This site asks a binder to solve two chemical problems at once. Part of it is a greasy strand surface, which calls for close packing by nonpolar or aromatic side chains. Beside that lies a helix and loop studded with acids and bases, where a side chain must match charge or find a hydrogen bond. The target is the Rho termination factor N-terminal domain-containing protein from Marinilactibacillus psychrotolerans, and the binder is a minibinder of 78 residues. Every structure and every outcome described here was computed, not measured, so experiments could give different answers.

Target sequence: MEDKQYVAVEYFRDMEDENTEYDFGTIYPREGVDVPEERIQSLLTGKNRRNKKMIMEIKRLDPKLSKEEELEALKVDELKELAEQKEVEYDSKTTKPQLIKALLEAKE

Starting binder sequence: SLENRAKETVEFIKNIPDDDELGIMQARAMWRYILMKLKKLKRDHPDKKKIRKEIKKFNKKSFKLINEKEDKYNALHQ

A model of the two together, with the target as the first chain:
């Protein structure tokens, strides 16, 4: 928990921390503040007064995870073109998750 | 608005120093949020092709640039 960081994705005032204001893109929580897990979950899930997700977890850079996100952002047709360029096998039954897994396991 | 937040995200990415791990991490979270909102808009939109084009345009301006920044960061810290 202490190693996790978050970013605000909505404007809000944190009434549990002296009405600190957060706007889109601001690191949550502000420097030097420890926030209870229950509050974090409320802000992450939208189980709060505003019924909105207010923050998102910031994940540390991980080349494998970054590649997975890149591939997931592509359409199936784009993934198939990439698979052909990298000589990765697929057929008409190959699902998007299967294409992504194969591309992640391919060299480069 | 979603359009304004997308523009803010692109500008944020452009200004990230190459050695700023936290900035890159912030950008990915912001990009993920905008992408999530665009996908929700597409799901409910009568012209899904229009929204798919907007997603592709946004990813070209943001997601590709984030990946370039991350590649530079990793090269500096390998």
């Amino acid at each position: 928990m202490e190693d996790k960081q978050y970013v605000a994705v909505e404007y809000f005032r944190d009434m549990e921390d002296e009405n600190t204001e957060y706007d889109f893109g601001t690191i949550y929580p502000r420097e030097g503040v420890d926030v209870p897990e229950e509050r974090i979950q409320s802000l992450l899930t939208g189980k709060n007064r505003r019924n909105k997700k207010m923050i998102m977890e910031i994940k540390r850079l991980d080349p494998k995870l970054s590649k997975e996100e890149e591939l997931e952002a592509l359409k199936v047709d784009e993934l198939k073109e990439l698979a052909e360029q990298k000589e990765v096998e697929y057929d008409s039954k190959t699902t998007k998750p299967q294409l992504i897994k194969a591309l992640l396991e391919a060299k480069e | 608005s979603l359009e304004n937040r997308a523009k803010e995200t692109v500008e944020f990415i452009k200004n990230i120093p190459d050695d700023d791990e936290l900035g890159i991490m912030q950008a990915r979270a912001m990009w993920r949020y905008i992408l999530m909102k665009l996908k929700k808009l597409k799901r409910d939109h009568p012209d899904k092709k229009k929204i798919r084009k907007e997603i592709k345009k946004f990813n070209k301006k943001s997601f590709k640039l984030i990946n370039e920044k991350e590649d530079k960061y990793n090269a500096l810290h390998q």

On the target, Val7, Val9, Phe24, Ile27 and Met56 supply the nonpolar surface, and Glu10 sits at its edge. The helical side offers Ser66, Glu69, Glu70, Leu71 and Ala73, with Arg60 and Leu61 in the loop before it. In the starting model, the binder's helix 2 crossed the strands. There its Tyr33 packed on Val9, Phe24 and Met56 and hydrogen-bonded to Glu10, while its Arg28 paired with Glu69. Helix 3 lay along the target's helix.

The first mutant combined alanine 29 to methionine with phenylalanine 63 to tyrosine, and was predicted to impair binding. The working design kept both original residues. Ala29, on helix 2, had only grazed the target near Met56 and Ile58, while Phe63, on helix 3, had packed on Glu69, Glu70 and Ala73. The mutant's model gave no dependable placement, so its contacts cannot say which mutation did the harm. One possibility is that methionine was too bulky for the tight spot beside the strands.

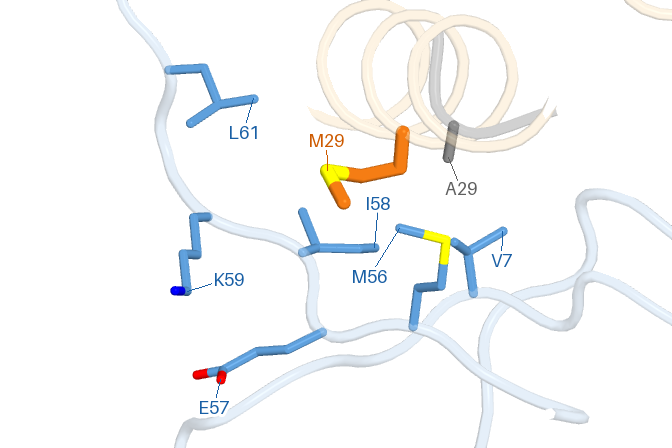
Alanine 29 to methionine, with the old side chain gray, the new one orange, and target residues including Val7, Met56 and Ile58 blue. Here and below, any dashes link polar atoms that lie close in one sampled model; only those that persist from model to model count as bonds in the text.

Methionine 25 to tyrosine and glutamate 70 to histidine came next, and the pair was predicted to improve binding, so it became the working design. On helix 2, Met25 had packed on Ile58, Lys59, Arg60 and Leu61; Tyr25 kept most of that surface and added Pro63. On helix 3, the binder's Glu70 gave up a hydrogen bond to Ser66, and His70 packed on Pro63 and Lys64 instead. An aromatic ring probably suits this mixed patch of nonpolar and basic residues, though the two mutations were not separated.

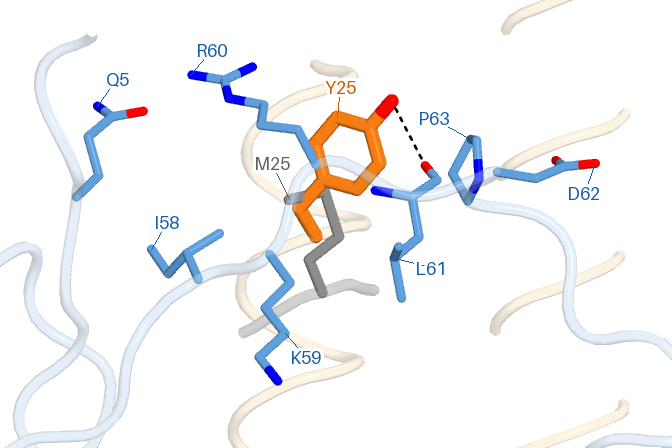
Methionine 25 to tyrosine, shown with target residues Ile58, Arg60, Leu61 and Pro63.

In another double mutant, phenylalanine 63 became serine and asparagine 67 became isoleucine, both on helix 3. This was computed to be favorable, and the working design took on both. Phe63 had packed on Leu65, Glu69 and the target's Glu70; Ser63 hydrogen-bonded to the backbone of that Glu70 and touched Leu74. Asn67 had met Lys64 and Leu65, whereas Ile67 packed on Glu70 and Leu71. The binder also shifted on the target, and its Glu21 gained a salt bridge with Arg60. A plausible reading is that a small polar residue suits the acidic stretch and a nonpolar one suits Leu71, but the shift blurs the credit.

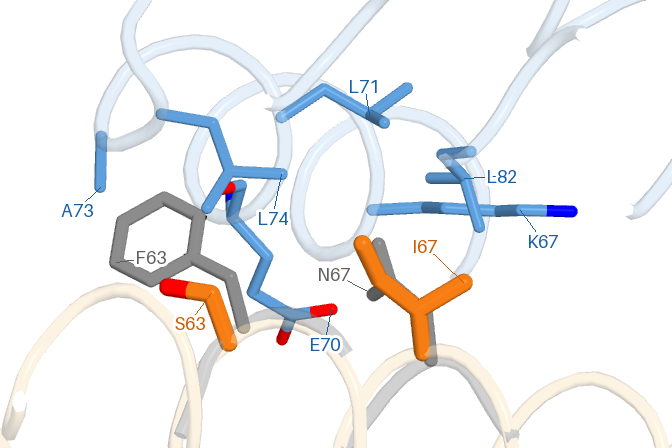
Phenylalanine 63 to serine and asparagine 67 to isoleucine, with the old binder laid onto the new pose near target residues Glu70, Leu71 and Leu74.

The mutant with threonine 9 to isoleucine and glutamate 21 to glutamine was expected to hurt, and the working design was left unchanged. Ile9, on helix 1, packed on Phe24, which Thr9 had hardly reached. On helix 2, however, Glu21 had formed a salt bridge with Arg60, and Gln21 merely brushed Leu61 and Pro63. Glutamine carries no charge, so the lost ion pair is a likely cause.

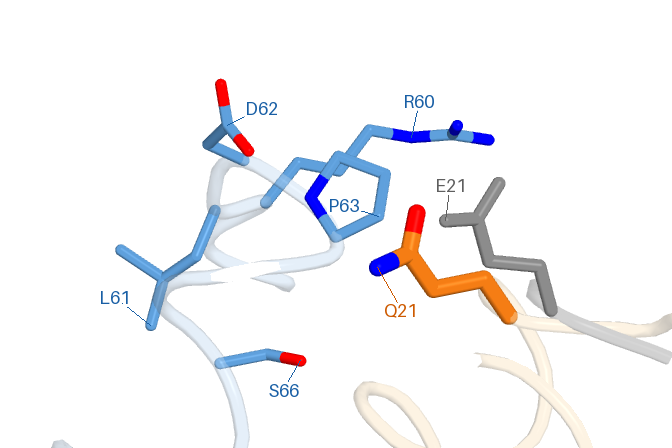
Glutamate 21 to glutamine, beside target residues Arg60, Leu61 and Pro63.

Asparagine 4 to lysine, on helix 1, was tested with lysine 37 to glutamate, on helix 2. The pair was predicted to stabilize the complex and was carried forward. Neither new side chain settled on the target: position 4 had no steady contact before or after, and Lys37 had only skimmed Glu10. Elsewhere, Ala29 now packed on Ile58, Arg32 hydrogen-bonded to the backbone of Glu57, and Met36 packed on Lys53, while Arg28 lost its hydrogen bonds to Ser66. The direct contacts do not explain the gain.

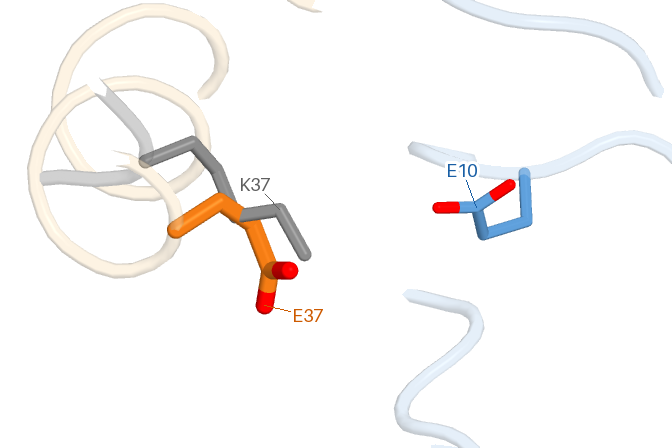
Lysine 37 to glutamate, near the target's Glu10.

A triple mutant carried phenylalanine 12 to tyrosine, alanine 29 to glycine and lysine 60 to glutamate. It was predicted to impair binding greatly, and none of the three was kept. Phe12 had lightly touched Gly25, Ala29 had packed on Ile58, and Lys60, on helix 3, had packed on Leu74 and paired with Glu78 despite nearby Lys75. The model found no trustworthy pose, so the blame cannot be divided. Replacing Lys60 with an acid would be expected to turn attraction to Glu78 into repulsion, but this mutant does not test that alone.

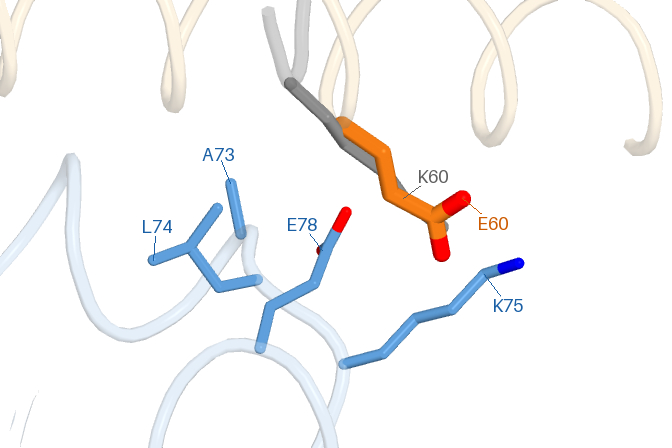
Lysine 60 to glutamate, with target residues Leu74, Lys75 and Glu78.

Arginine 28 to lysine, tryptophan 31 to lysine and asparagine 59 to isoleucine were then introduced together. The result was computed to be favorable, and all three entered the working design. On helix 2, Lys28 kept the salt bridges to Glu69 and Glu70 and hydrogen-bonded to Ser66, through both its side chain and its backbone. Trp31 had held no steady contact; Lys31 formed a salt bridge with Glu70. On helix 3, Ile59 packed on Ala73, where Asn59 had found nothing lasting. Positive charge facing the target's acids probably contributed, although no single mutation can claim the gain.

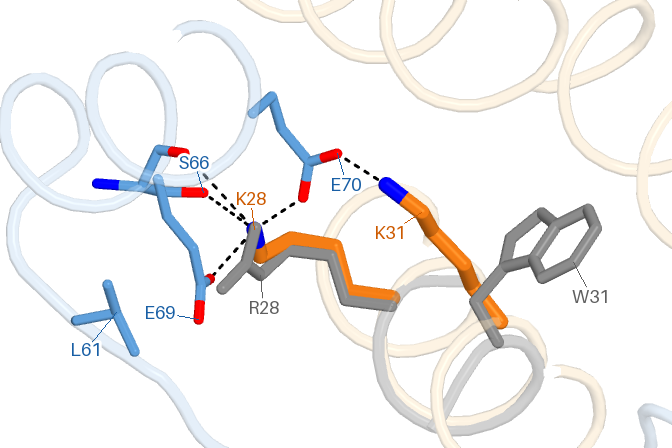
Arginine 28 to lysine and tryptophan 31 to lysine, facing target residues Ser66, Glu69 and Glu70.

Lysine 56 to arginine and isoleucine 59 to phenylalanine, both on helix 3, were predicted to destabilize the complex, so Lys56 and Ile59 stayed. Arg56 gained a hydrogen bond to the backbone of Ala73 and a salt bridge with Glu78, while remaining close to the like charge of Lys75. Phe59 lost Ile59's packing on Ala73 and barely met Leu74. The larger ring may simply have fitted poorly there, and the arginine's new contacts did not make up the difference.

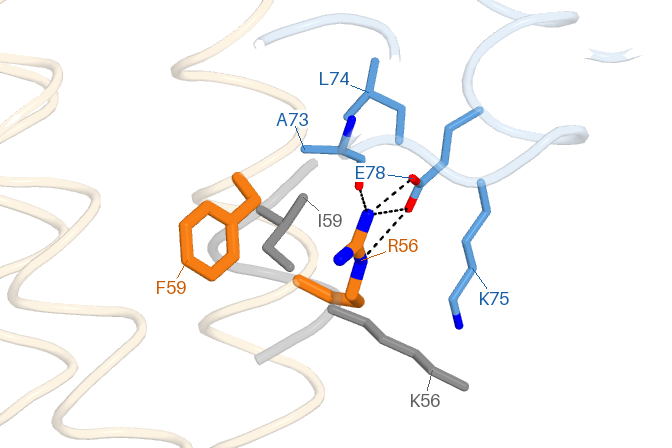
Lysine 56 to arginine and isoleucine 59 to phenylalanine, near target residues Ala73, Leu74 and Glu78.

With alanine 29 to histidine and tyrosine 33 to tryptophan, binding was predicted to be impaired, and the working design stood. His29 actually gained contacts, packing on Met56, Ile58 and Lys59 and hydrogen-bonding to the backbone of Glu57 and Lys59. Trp33 still packed on Val9, Phe24 and Met56 but no longer hydrogen-bonded to Glu10. That lost polar contact may have mattered, as may the binder's Gln26 losing its packing on Val7 and Ile58.

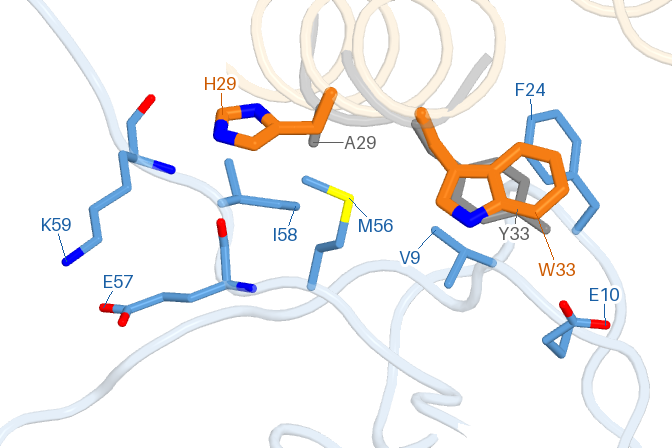
Alanine 29 to histidine and tyrosine 33 to tryptophan, among target residues Glu10, Phe24, Met56 and Ile58.

Isoleucine 59 to leucine and serine 63 to arginine formed a helix 3 mutant that was expected to hurt; it was not adopted. Leu59 lost the packing on Ala73. Arg63 paired with the target's Glu70 and packed on Ala73 and Leu74, more contact than Ser63 had made. An added salt bridge was therefore not enough, perhaps because a long charged side chain is costly to bury beside nonpolar residues.

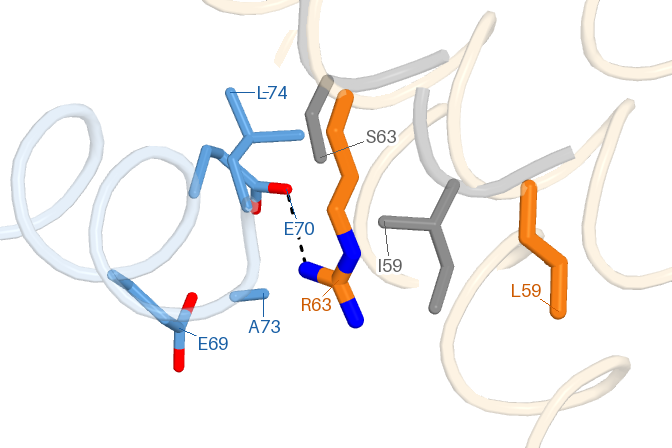
Isoleucine 59 to leucine and serine 63 to arginine, by target residues Glu70, Ala73 and Leu74.

Glutamine 26 to tyrosine, on helix 2, was paired with lysine 60 to arginine, on helix 3. The mutant was computed to be highly unfavorable, and Gln26 and Lys60 remained. Gln26 had packed on Val7, Ile27 and Ile58 while hydrogen-bonding to the backbone of Gly25. Tyr26 kept the two isoleucines but lost Val7 and the hydrogen bond. Arg60, by contrast, gained salt bridges with Glu78 and Glu81. The damage thus more likely came from position 26, where the bulkier ring seems to have cost a polar anchor.

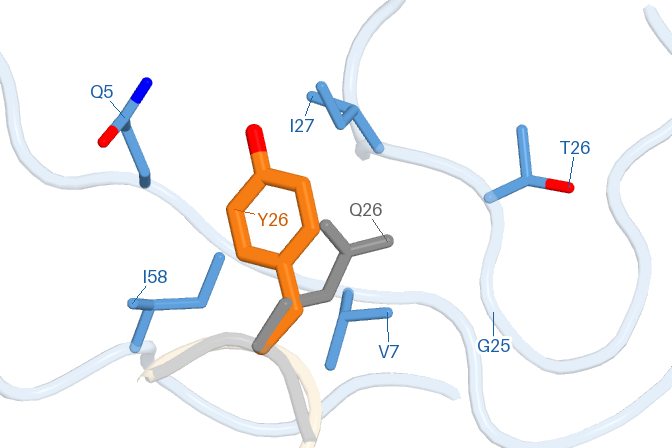
Glutamine 26 to tyrosine, against target residues Val7, Gly25, Ile27 and Ile58.

Tyrosine 25 to phenylalanine and lysine 60 to glutamate were predicted to leave binding about the same, and the working design was retained. Phe25 still packed on Arg60, Leu61 and Ser66 but lost the hydrogen bond to the backbone of Leu61. Glu60 still packed on Glu78, now with like charges close together. The aromatic ring may therefore matter more at position 25 than the hydroxyl, though two opposing effects could also have cancelled.

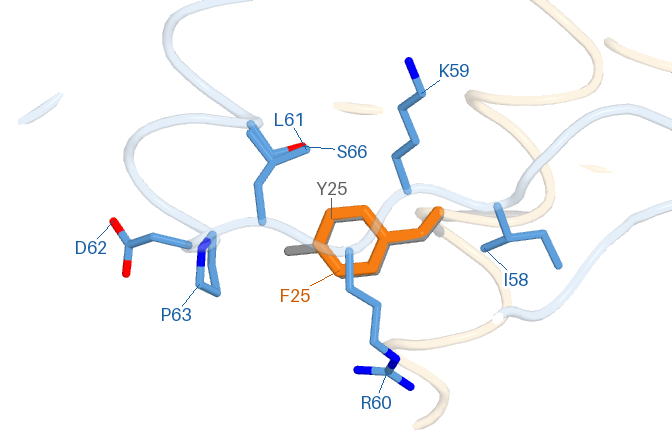
Tyrosine 25 to phenylalanine, with target residues Arg60, Leu61 and Ser66.

Leucine 22 to lysine and histidine 70 to isoleucine made a mutant predicted to impair binding, and both original residues stayed. On helix 2, Leu22 had packed on Gln5 and Arg60, which Lys22 scarcely touched; a positive charge is a poor match for Arg60. On helix 3, Ile70 kept its packing on Ser66 and Lys67 but lost Pro63 and the hydrogen bond to Ser66. Either change could have contributed.

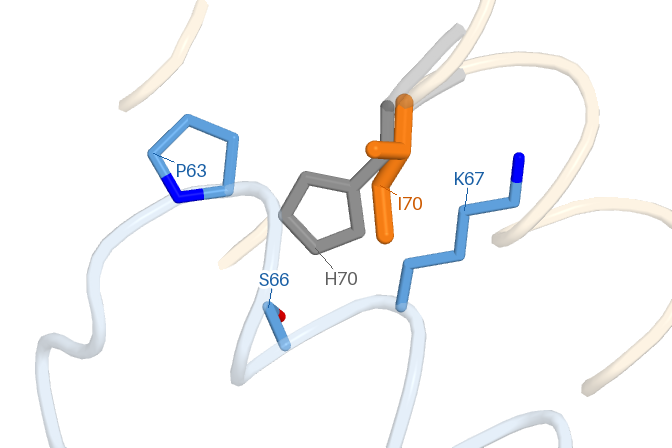
Histidine 70 to isoleucine, next to target residues Pro63, Ser66 and Lys67.

Arginine 5 to tyrosine, on helix 1, was joined by isoleucine 59 to leucine, and together they were computed to be unfavorable. The working design did not change. Tyr5 kept Phe24 and added packing and a hydrogen bond to Glu10, so its own contacts looked no poorer. Leu59 again lost Ala73, as it had beside arginine 63, which makes position 59 a reasonable suspect, not a proven one.

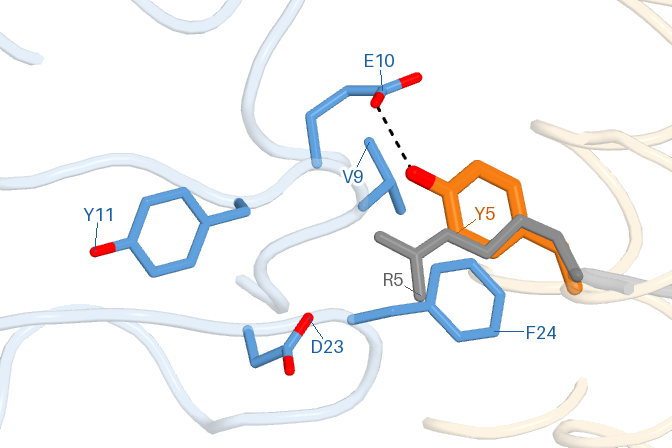
Arginine 5 to tyrosine, around target residues Glu10 and Phe24.

In the mutant with glutamine 26 to asparagine and tyrosine 33 to leucine, the complex was predicted to be strongly destabilized, and neither mutation was kept. The shorter Asn26 only grazed Val7, Ile27 and Ile58 and lost the hydrogen bond to Gly25's backbone. Leu33 held Val9 and Met56 but gave up Phe24 and the hydrogen bond to Glu10. Leucine has neither a ring nor a polar group, so it could not replace both roles of tyrosine.

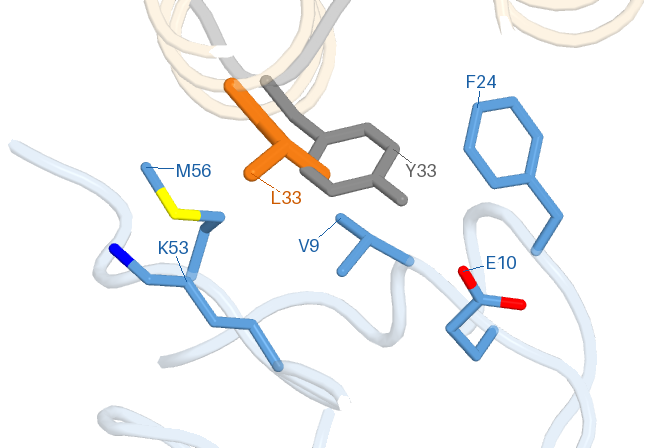
Tyrosine 33 to leucine, over target residues Val9, Glu10, Phe24 and Met56.

Isoleucine 34 to tyrosine and isoleucine 67 to arginine were expected to hurt badly, and the working design kept both isoleucines. Ile34, on helix 2, had barely reached Phe24, whereas Ile67 had packed on Lys67, Glu70 and Leu71 of the target. No reliable pose emerged, so the contacts cannot settle the cause. Placing a positive charge near the target's Lys67 is one plausible problem.

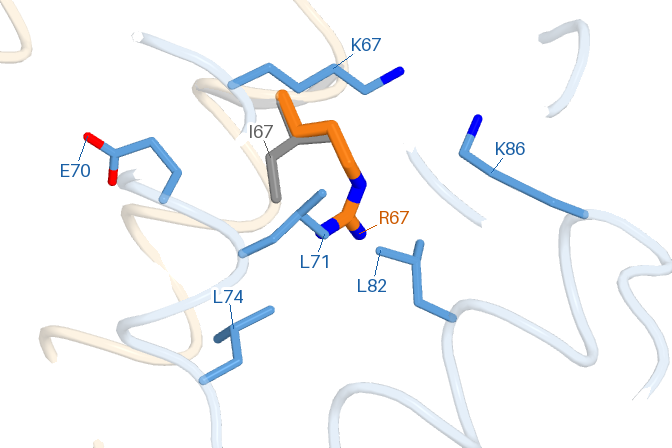
Isoleucine 67 to arginine, with the mutant laid onto the earlier design's pose near target residues Lys67, Glu70 and Leu71.

Glutamate 8 to asparagine, lysine 60 to proline and lysine 64 to leucine were predicted, as a set, to impair binding, and all three were set aside. Asn8 lost Glu8's packing on Phe24. Pro60 still packed on Glu78, and Leu64 gained packing on Leu74 and Leu82. Proline tends to disrupt helices, which may have offset leucine's gain; Ile59, its neighbor, also lost Ala73.

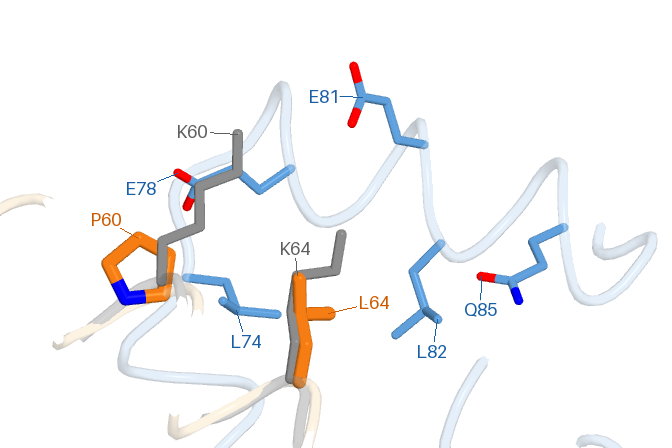
Lysine 60 to proline and lysine 64 to leucine, facing target residues Leu74, Glu78 and Leu82.

Lysine 28 to asparagine and tyrosine 33 to glutamine, both on helix 2, gave a mutant computed to be far less favorable, so Lys28 and Tyr33 stayed. Asn28 kept one hydrogen bond to Ser66 but lost the salt bridges to Glu69 and Glu70, as expected for an uncharged side chain. Gln33 still packed on Val9, Phe24 and Met56 but no longer hydrogen-bonded to Glu10. Both losses are credible causes.

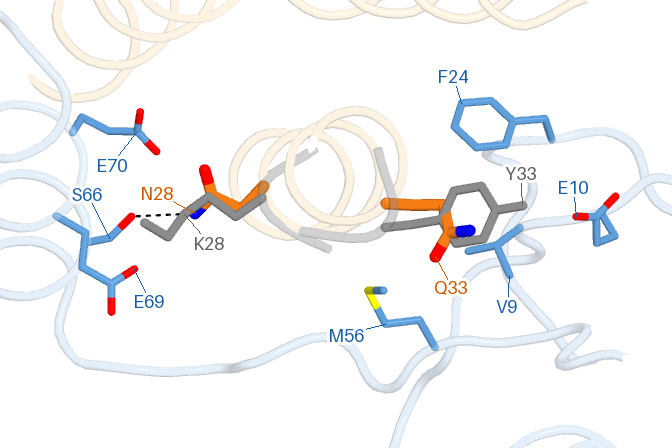
Lysine 28 to asparagine and tyrosine 33 to glutamine, shown with target residues Glu10, Phe24, Ser66, Glu69 and Glu70.

Tyrosine 25 to glutamate, tyrosine 33 to phenylalanine and isoleucine 67 to arginine were combined, and the complex was predicted to be severely destabilized. None was adopted. Glu25 kept Arg60 but lost Leu61 and Ser66; Phe33 kept its nonpolar packing and added Lys53, without the hydrogen bond to Glu10; Arg67 found no steady contact. The binder also shifted. Loss of nonpolar contact at positions 25 and 67 is a likely factor, but the shares cannot be separated.

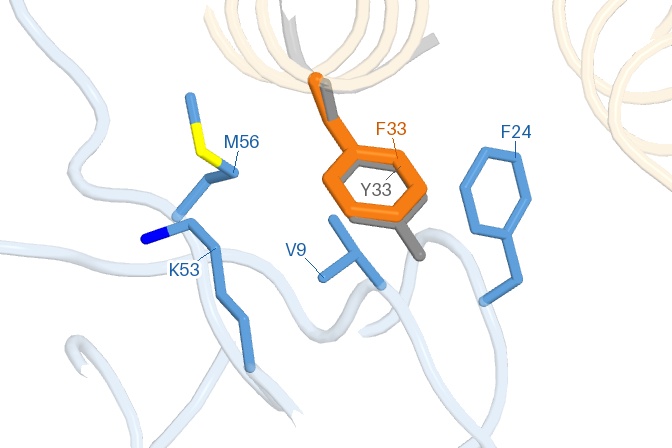
Tyrosine 33 to phenylalanine, with the old binder laid onto the new pose near target residues Val9, Phe24, Lys53 and Met56.

The best design overall was therefore the one that had gained Lys28, Lys31 and Ile59, on top of the earlier Lys4, Tyr25, Glu37, Ser63, Ile67 and His70. Its binding was predicted to be far better than that of the starting design.

Final binder sequence: SLEKRAKETVEFIKNIPDDDELGIYQAKAMKRYILMELKKLKRDHPDKKKIRKEIKKFIKKSSKLIIEKHDKYNALHQ

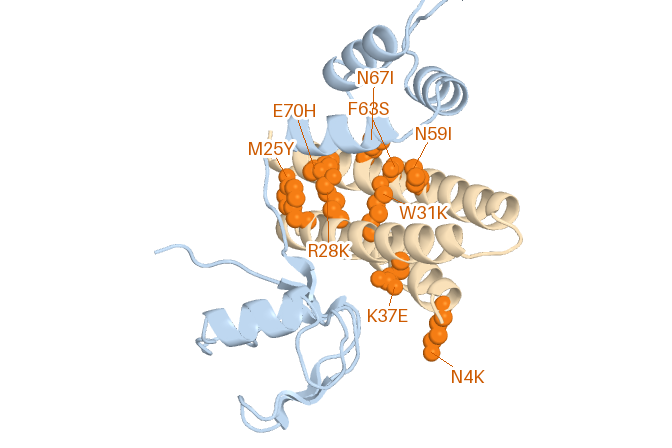
The whole final complex, with the target pale blue, the binder pale orange, and the side chains that differ from the start as orange spheres.

The predictions favor a binder whose helix 2 does two jobs. Facing the strands, position 33 favors tyrosine, which combines packing on Val9, Phe24 and Met56 with a hydrogen bond to Glu10; every replacement lost that bond and fared worse, though always alongside other mutations. Position 26 favors glutamine, long enough to pack on Val7, Ile27 and Ile58 and to reach Gly25's backbone. Position 29 is best left as alanine, since smaller and larger residues all came out worse in combination. Position 25 favors an aromatic ring, with phenylalanine apparently tolerated.

Toward the target's helix, lysines at 28 and 31 suit Glu69 and Glu70, and glutamate at 21 suits Arg60. On helix 3, the predictions favor isoleucine at 59 against Ala73 and at 67 against Leu71, a small serine at 63, and histidine at 70 near Pro63 and Ser66. Position 60 is less clear, because glutamate there appeared in both a neutral mutant and a very poor one.

What to avoid follows from the same chemistry: arginine at 67, lysine at 22 beside Arg60, and uncharged replacements where a salt bridge already exists. Extra contacts alone are a weak guide, since several mutants gained them and were still predicted to bind less well.